# Antibody variants against a Nocardioides oxidoreductase

The target is a molybdenum cofactor oxidoreductase dimerisation domain-containing protein from Nocardioides.

Target sequence: MMTDAGLPQPSGCQPLDPRVAIDTAVEAREGRMCVLRGTACVHDATVAIVEVSTDGGESWHEATLTGPNEPAGPVEWEHPWVPEAPGVHTLLARATDSRGRRHDVGRDRLRVSRA

Starting antibody Fv, numbered sequentially along each chain: VH: DVQLQESGPSLVKPSQTLSLTCSVTGDSITNNDWSWIRKFPGNRLEYMGYVSKSGGTEYNPSLKSRISITRDTSKNQYYLDLNSVTTEDTATYYCANDLLKYWGQGTLVTVSA VL: DIVLTQSPATLSVTPGNSVSLSCRASQSVDYGLHWYQQKSHESPRLLIKFADIRESGIPSRFSGSGSGTDFTLSINSVETEDFGMYFCQQNSDDIYTFGGGTKLEIK

Computed backbone of the complex, before any changes:
Amino acid sequence: MMTDAGLPQPSGCQPLDPRVAIDTAVEAREGRMCVLRGTACVHDATVAIVEVSTDGGESWHEATLTGPNEPAGPVEWEHPWVPEAPGVHTLLARATDSRGRRHDVGRDRLRVSRA
Amino acid sequence: DVQLQESGPSLVKPSQTLSLTCSVTGDSITNNDWSWIRKFPGNRLEYMGYVSKSGGTEYNPSLKSRISITRDTSKNQYYLDLNSVTTEDTATYYCANDLLKYWGQGTLVTVSA
Amino acid sequence: DIVLTQSPATLSVTPGNSVSLSCRASQSVDYGLHWYQQKSHESPRLLIKFADIRESGIPSRFSGSGSGTDFTLSINSVETEDFGMYFCQQNSDDIYTFGGGTKLEIK
């Protein structure tokens, strides 16, 4: 299905949903460091910052960019985190590109097991 | 830690070329874009341009063809040349990294006969 | 060029009180607006990047807000070390521009 404007999908990136992805195939345990990882992709600029929230968007922390950073390519990121409570946590990630545009928030859930 | 240090003459005569050097330590200049900024008397800041990590350049149109930013990766330095200066070019000149987080200390250049 | 207009030009404040500094862009810069402090005889110091992200090492009394064309730098409980010039800067365009500055001075 084409977009309303009949334009092809952007080259290099998957369609705009999602622009920032969080890898939730990770084990997380209360009181132990967990390294959250994911990607961000911006079609026509580099990624300047990825921020991660582990509390549903109440606070945000700058992640480390860990790989190549090219327009239209996936930019890998990581964020060390020590969960302080068990249960399901809402994880958010957002990217701000080199031209100052802030992109759609990636969202997923992660269960933290009891210590 | 990235550190930047400007060097060059503090006095330049009108119509001459102003030439400055920025020495970078703590990172390779091929890993970032690098900028020149100047601050005029009266606290007005002007972004002059940059040299990219690939060696390309972009310049403020207000400086037109008078400006050249170059680099020497073997010395980890980059340079500003501003041709045909006038007294209006009297300013404190700063070098800085891509996002303007790390700045040199600044060097005052006075253009005077 | 994207013109950044800072207001007020001078802001007099008693230490302990809170202030807000304004920066208005002539066209949208999205979140590409940054705040700097510059004290006499020093280089600019980055405080807030991309509108609302506090730079590492900057005290939590500094915060930024806004997007598009209207931006605010807030300083809660101003300390004597905070007096000096404050500039906004945009990187939405290939050639960055700066605001004219706000001087924060003791009342």

All structures and binding effects here come from computation, not experiment.

1. Problem: What follows from light-chain arginine in place of Tyr31, tyrosine in place of Ser92 and glutamine in place of Asp93? Solution: Predicted affinity decreases sharply, and no reliable pose emerges. Tyr31 in the parent sequence rests against target Arg102, so arginine there may be repelled, though no mutation is isolated.

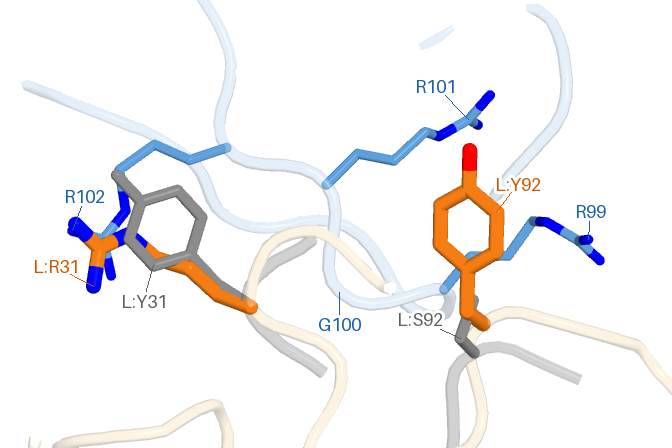
Light-chain Tyr31 to arginine and Ser92 to tyrosine near target Arg99–Arg102, with old side chains gray, new ones orange and target residues blue. Throughout, dashed lines are the polar contacts of just the one model drawn; some don't hold up in repeat predictions, and the text doesn't count them.

2. Problem: How does a variant fare with heavy-chain glycine in place of Asp98, plus light-chain threonine in place of Asn91 and glutamate in place of Asp93? Solution: It is a better predicted binder and becomes the parent sequence. Position 91 loses its hydrogen bond to the target's Ser98 backbone, position 93 still only grazes target Arg99, and heavy-chain 98 has no lasting contact. The contacts leave the gain unexplained.

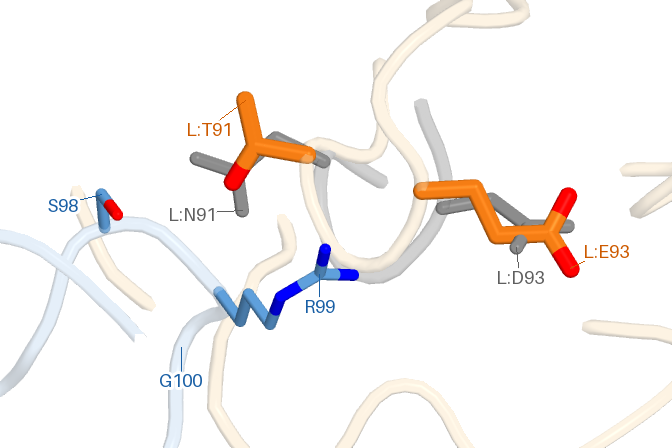
Light-chain Asn91 to threonine and Asp93 to glutamate near target Ser98, Arg99 and Gly100.

3. Problem: What about light-chain glutamine in place of Asp52, leucine in place of Ile53, glutamate in place of Ser92 and tyrosine in place of Asp94? Solution: The set is predicted to be very harmful, leaving no convincing pose. Asp52 and Asp94 form salt bridges with target Arg102 and Arg99 respectively, which neutral replacements cannot supply.

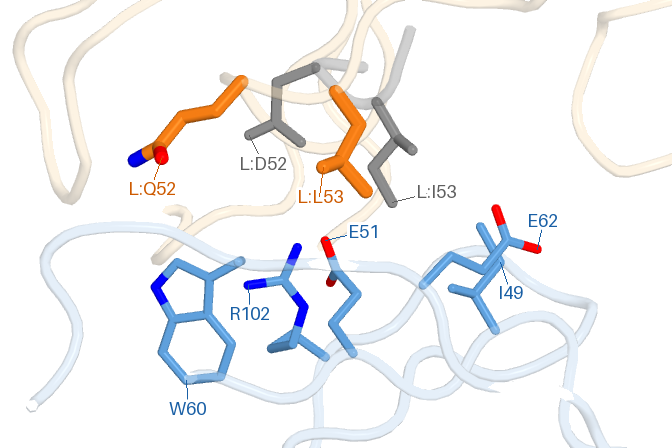
Light-chain Ile53 to leucine and Asp52 to glutamine near target Ile49, Glu51 and Arg102.

4. Problem: What happens with heavy-chain glutamine in place of Lys53, plus light-chain serine in place of Gly32, histidine in place of Lys49 and glutamate in place of Ser92? Solution: The variant is far inferior by the score. It docks differently, with His49 hydrogen-bonding to target Asp108. Losing Lys49's salt bridge to target Glu62 may help dislodge it.

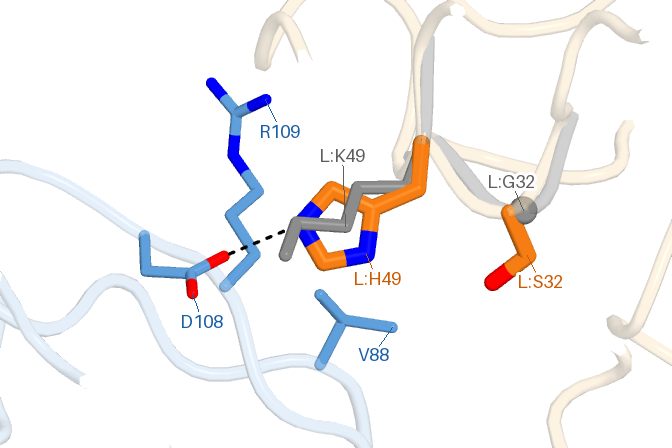
Light-chain Lys49 to histidine and Gly32 to serine near target Val88 and Asp108, with the old binder overlaid on the new pose.

5. Problem: What is the effect of light-chain glutamate in place of Asp30, aspartate in place of Gly32 and tyrosine in place of Phe50? Solution: It is predicted to be strongly deleterious, and the pose is uncertain. Phe50 sits against target Ala48, Ile49, Thr96 and Gly100, where an added hydroxyl may fit badly. A side chain at 32 could also crowd target Arg99 and Gly100.

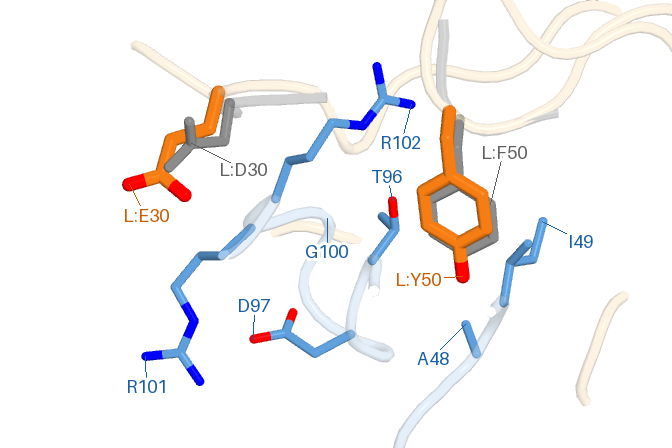
Light-chain Phe50 to tyrosine and Asp30 to glutamate near target Ile49, Thr96 and Arg101, overlaid on the parent's pose.

6. Problem: What comes of heavy-chain valine in place of Ile29, asparagine in place of Ser54 and asparagine in place of Leu99, plus light-chain tyrosine in place of Ser92? Solution: Predicted affinity increases, and this becomes the parent sequence. Tyr92 keeps the backbone hydrogen bond to target Arg99 and adds packing against target Arg99 and Arg101; aromatic rings suit arginine's flat, charged end. Light-chain Thr91 gains a hydrogen bond to the target's Arg99 backbone and Asp30 reaches target Gly100, while Phe50 loses its backbone bond to target Arg102. The heavy-chain mutations make no steady contact, so Tyr92 is a plausible but unproven cause, despite its presence in variant 1.

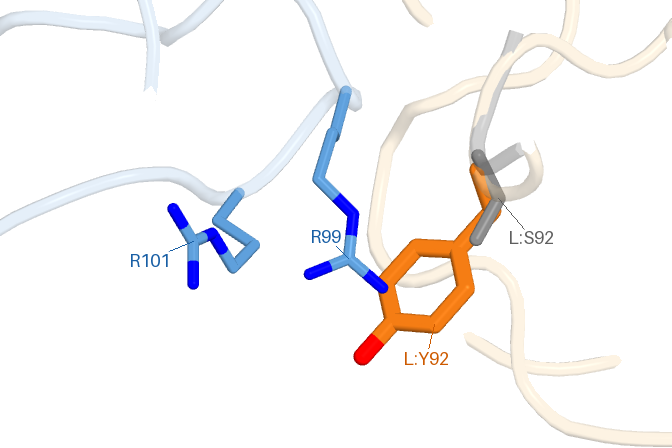
Light-chain Ser92 to tyrosine beside target Arg99 and Arg101.

7. Problem: How do light-chain phenylalanine in place of Tyr31, histidine in place of Phe50 and proline in place of Tyr92 perform? Solution: They give a much poorer predicted binder with no dependable pose. Proline removes the ring lying against target Arg99 and Arg101 and constrains the backbone, while histidine makes position 50 more polar. Either could matter.

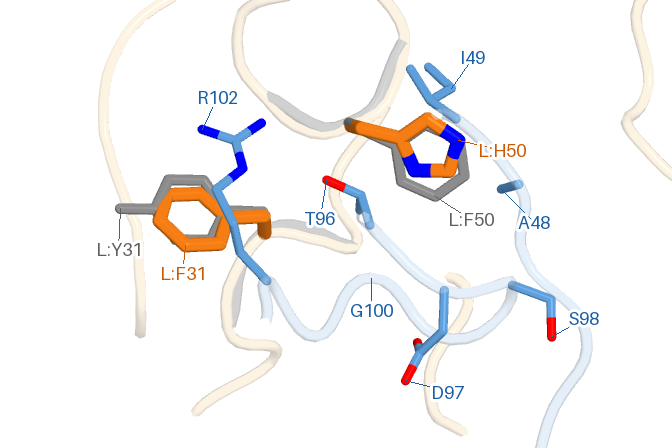
Light-chain Phe50 to histidine and Tyr31 to phenylalanine near target Ile49, Thr96 and Arg102, overlaid on the parent's pose.

8. Problem: What results from light-chain asparagine in place of Asp30, glutamate in place of Gly32 and leucine in place of Ile53? Solution: Predicted affinity decreases greatly, with no trustworthy pose. Glutamate may lack room beside target Arg99 and Gly100, and leucine may fit target Ile49 and Glu51 less well than isoleucine does.

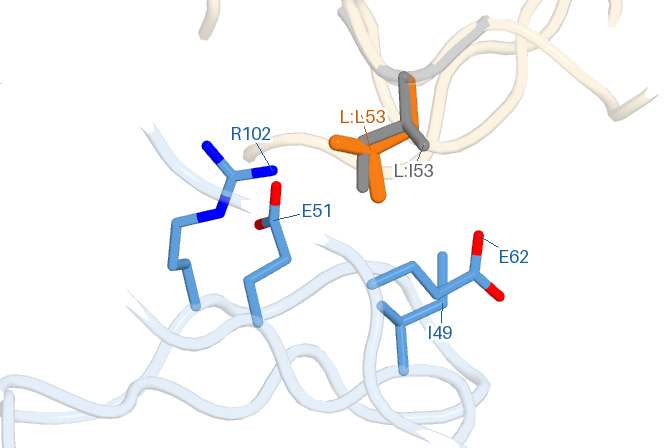
Light-chain Ile53 to leucine near target Ile49 and Glu51, overlaid on the parent's pose.

9. Problem: What about light-chain isoleucine in place of Val29, asparagine in place of Lys49, arginine in place of Asp52 and arginine in place of Tyr92? Solution: By the score, this is far inferior. The salt bridges from positions 49 and 52 to target Glu62 and Arg102 disappear. Arg52 now lies near target Arg94 and Arg102, and Arg92 near target Arg99 and Arg101. Repulsion probably outweighs the salt bridge gained between light-chain Asp94 and target Arg99.

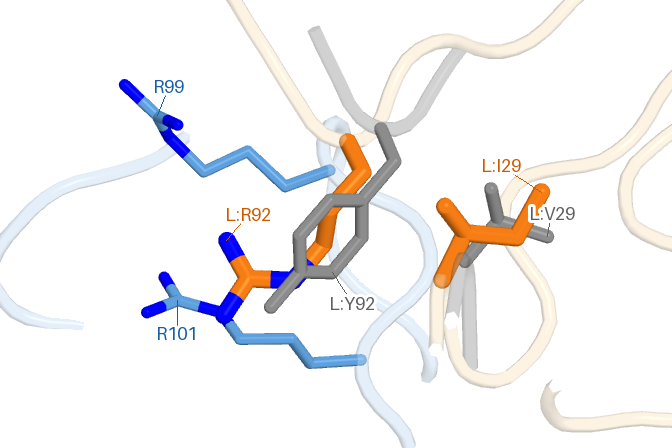
Light-chain Tyr92 to arginine and Val29 to isoleucine near target Arg99 and Arg101.

10. Problem: What follows from light-chain histidine in place of Tyr31, isoleucine in place of Phe50 and lysine in place of Ile53? Solution: The combination is predicted to be harmful. His31 preserves the backbone hydrogen bond to target Gly100 and the packing on target Arg102, but Ile50 keeps only target Thr96 of the ring's partners. Lys53 pairs with target Glu51 yet approaches the like-charged Arg102, and light-chain Lys49 and Asp52 lose their salt bridges. The new charge pair apparently cannot repay these losses.

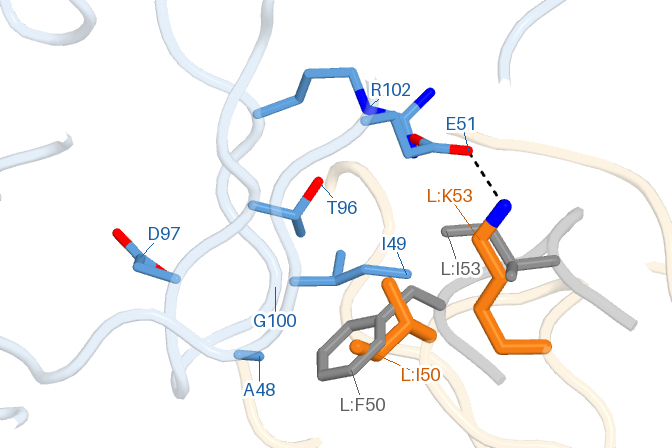
Light-chain Phe50 to isoleucine and Ile53 to lysine near target Ile49, Glu51, Thr96 and Arg102.

11. Problem: What do light-chain aspartate in place of Tyr31, glutamine in place of Phe50 and asparagine in place of Ile53 do? Solution: The variant is a far poorer predicted binder, without a settled pose. Polar side chains probably cannot replace the packing against target Ala48, Ile49 and Arg102, even with a complementary charge at 31.

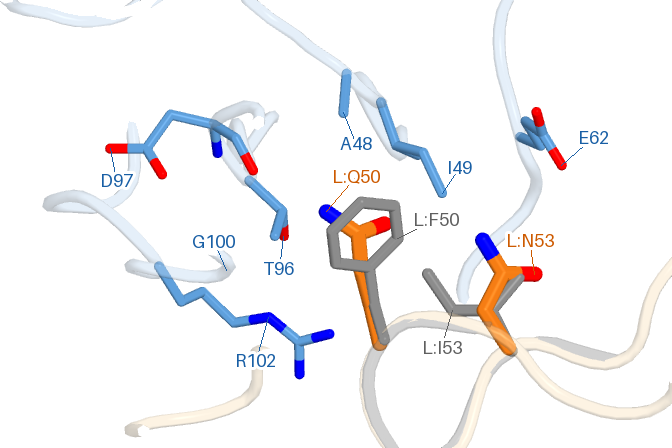
Light-chain Phe50 to glutamine and Ile53 to asparagine near target Ala48, Ile49 and Thr96, overlaid on the parent's pose.

12. Problem: How do light-chain asparagine in place of Asp30, arginine in place of Tyr31 and leucine in place of Tyr92 compare? Solution: Predicted affinity decreases. Asn30 gains a hydrogen bond to the target's Arg99 backbone, but light-chain Thr91 loses its own. Arg31 keeps tyrosine's contacts while bringing positive charge near target Arg102. Leu92 still touches target Arg99 but loses the backbone bond and the contact with target Arg101. Repulsion and reduced packing may both contribute.

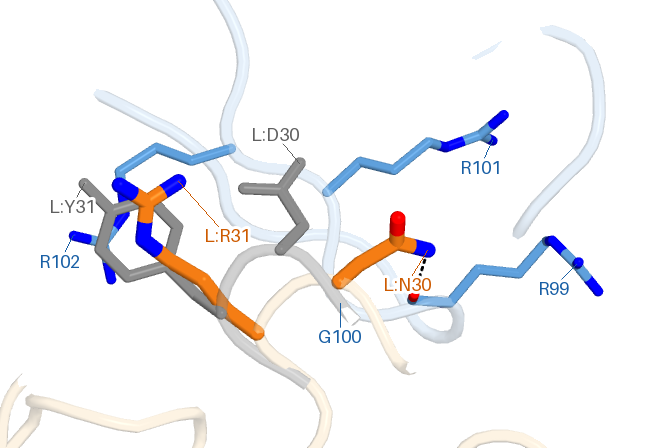
Light-chain Asp30 to asparagine and Tyr31 to arginine near target Arg99–Arg102.

13. Problem: What happens with light-chain tyrosine in place of Asp30, aspartate in place of Tyr31 and serine in place of Asp52? Solution: These mutations are predicted to be highly deleterious, and no clear pose forms. Target Arg102 is deprived of both its neighbouring ring and its salt-bridge partner, which Asp31 apparently cannot replace.

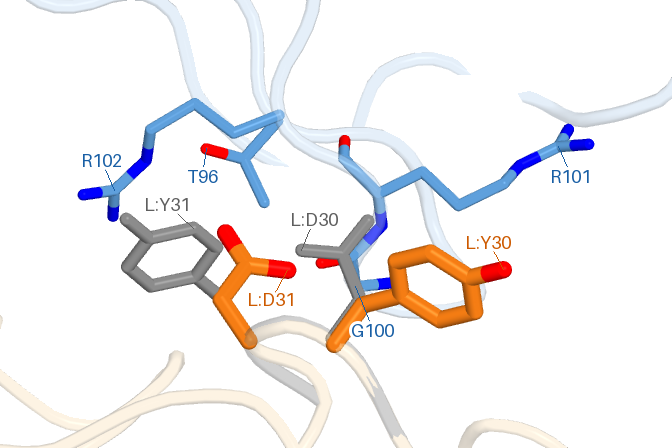
Light-chain Asp30 to tyrosine and Tyr31 to aspartate near target Gly100–Arg102, overlaid on the parent's pose.

14. Problem: What is the effect of light-chain glutamate in place of Asp30, tyrosine in place of Lys49, tyrosine in place of Phe50 and valine in place of Ile53? Solution: The variant is greatly inferior by the score, with a doubtful pose. Tyr49 cannot form a salt bridge with target Glu62, and the parent's packing around target Ile49 is probably disturbed.

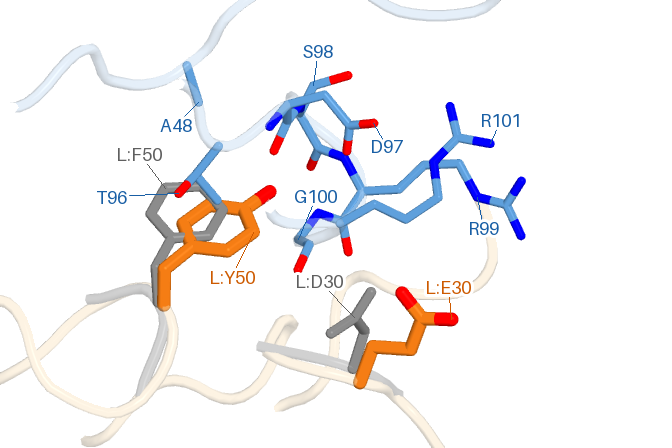
Light-chain Phe50 to tyrosine and Asp30 to glutamate near target Ala48, Thr96 and Arg101, overlaid on the parent's pose.

15. Problem: What comes of heavy-chain asparagine in place of Lys53, plus light-chain asparagine in place of Tyr31, serine in place of Phe50 and leucine in place of Ile53? Solution: Predicted affinity decreases steeply, and the pose is unresolved. Heavy-chain Lys53 only brushes target Asn69 and Glu70, so losing the rings around target Gly100 is the likelier cause.

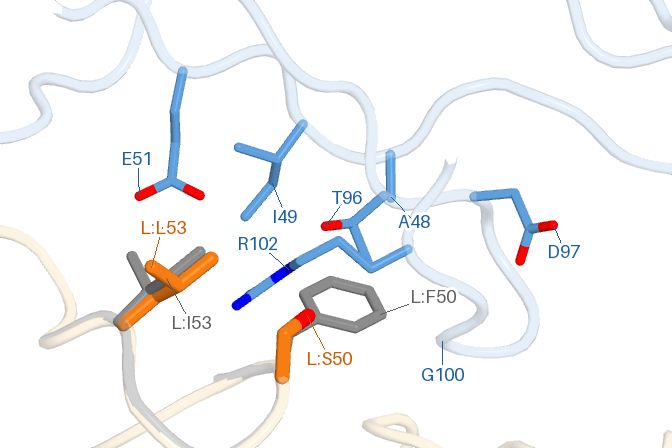
Light-chain Phe50 to serine and Ile53 to leucine near target Ile49, Glu51 and Gly100, overlaid on the parent's pose.

16. Problem: What about light-chain isoleucine in place of Val29, lysine in place of Tyr31, asparagine in place of Thr91 and serine in place of Tyr92? Solution: This is predicted to be severely harmful, with no credible pose. Positions 91 and 92 revert to their starting residues, giving up the ring against target Arg99 and Arg101, while Lys31 may repel target Arg102.

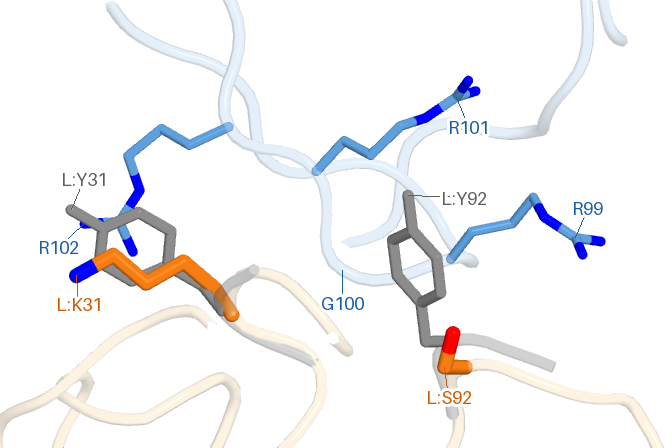
Light-chain Tyr31 to lysine and Tyr92 to serine near target Arg99–Arg102.

The best design is variant 6, which also carries the mutations of variant 2. It is a far better predicted binder than the start, with moderate confidence in its modelled interface.

Final sequence: VH: DVQLQESGPSLVKPSQTLSLTCSVTGDSVTNNDWSWIRKFPGNRLEYMGYVSKNGGTEYNPSLKSRISITRDTSKNQYYLDLNSVTTEDTATYYCANGNLKYWGQGTLVTVSA VL: DIVLTQSPATLSVTPGNSVSLSCRASQSVDYGLHWYQQKSHESPRLLIKFADIRESGIPSRFSGSGSGTDFTLSINSVETEDFGMYFCQQTYEDIYTFGGGTKLEIK

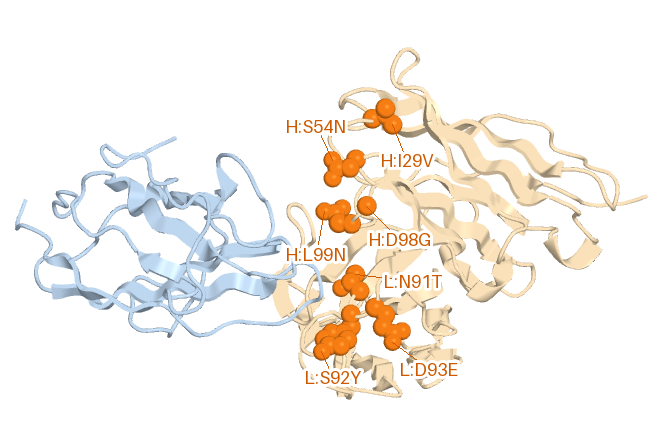
The final complex, with the target pale blue, the binder pale orange and side chains that differ from the start as orange spheres.

The predictions favor a light chain that grips the target's Arg99–Arg102 loop with rings, acids and backbone hydrogen bonds. On the light chain, that means tyrosines at 31 and 92 against the arginines, Asp30 beside target Arg101, Asp52 paired with target Arg102, and Thr91 bonded to the loop's backbone. Around target Ile49, they favor light-chain Phe50 and Ile53 for nonpolar packing, with Lys49 reaching target Glu62. They disfavor positive charge at light-chain 31, 52 and 92, smaller or more polar residues at 50, and replacing Gly32. Because every variant combines mutations, these individual preferences remain inferences.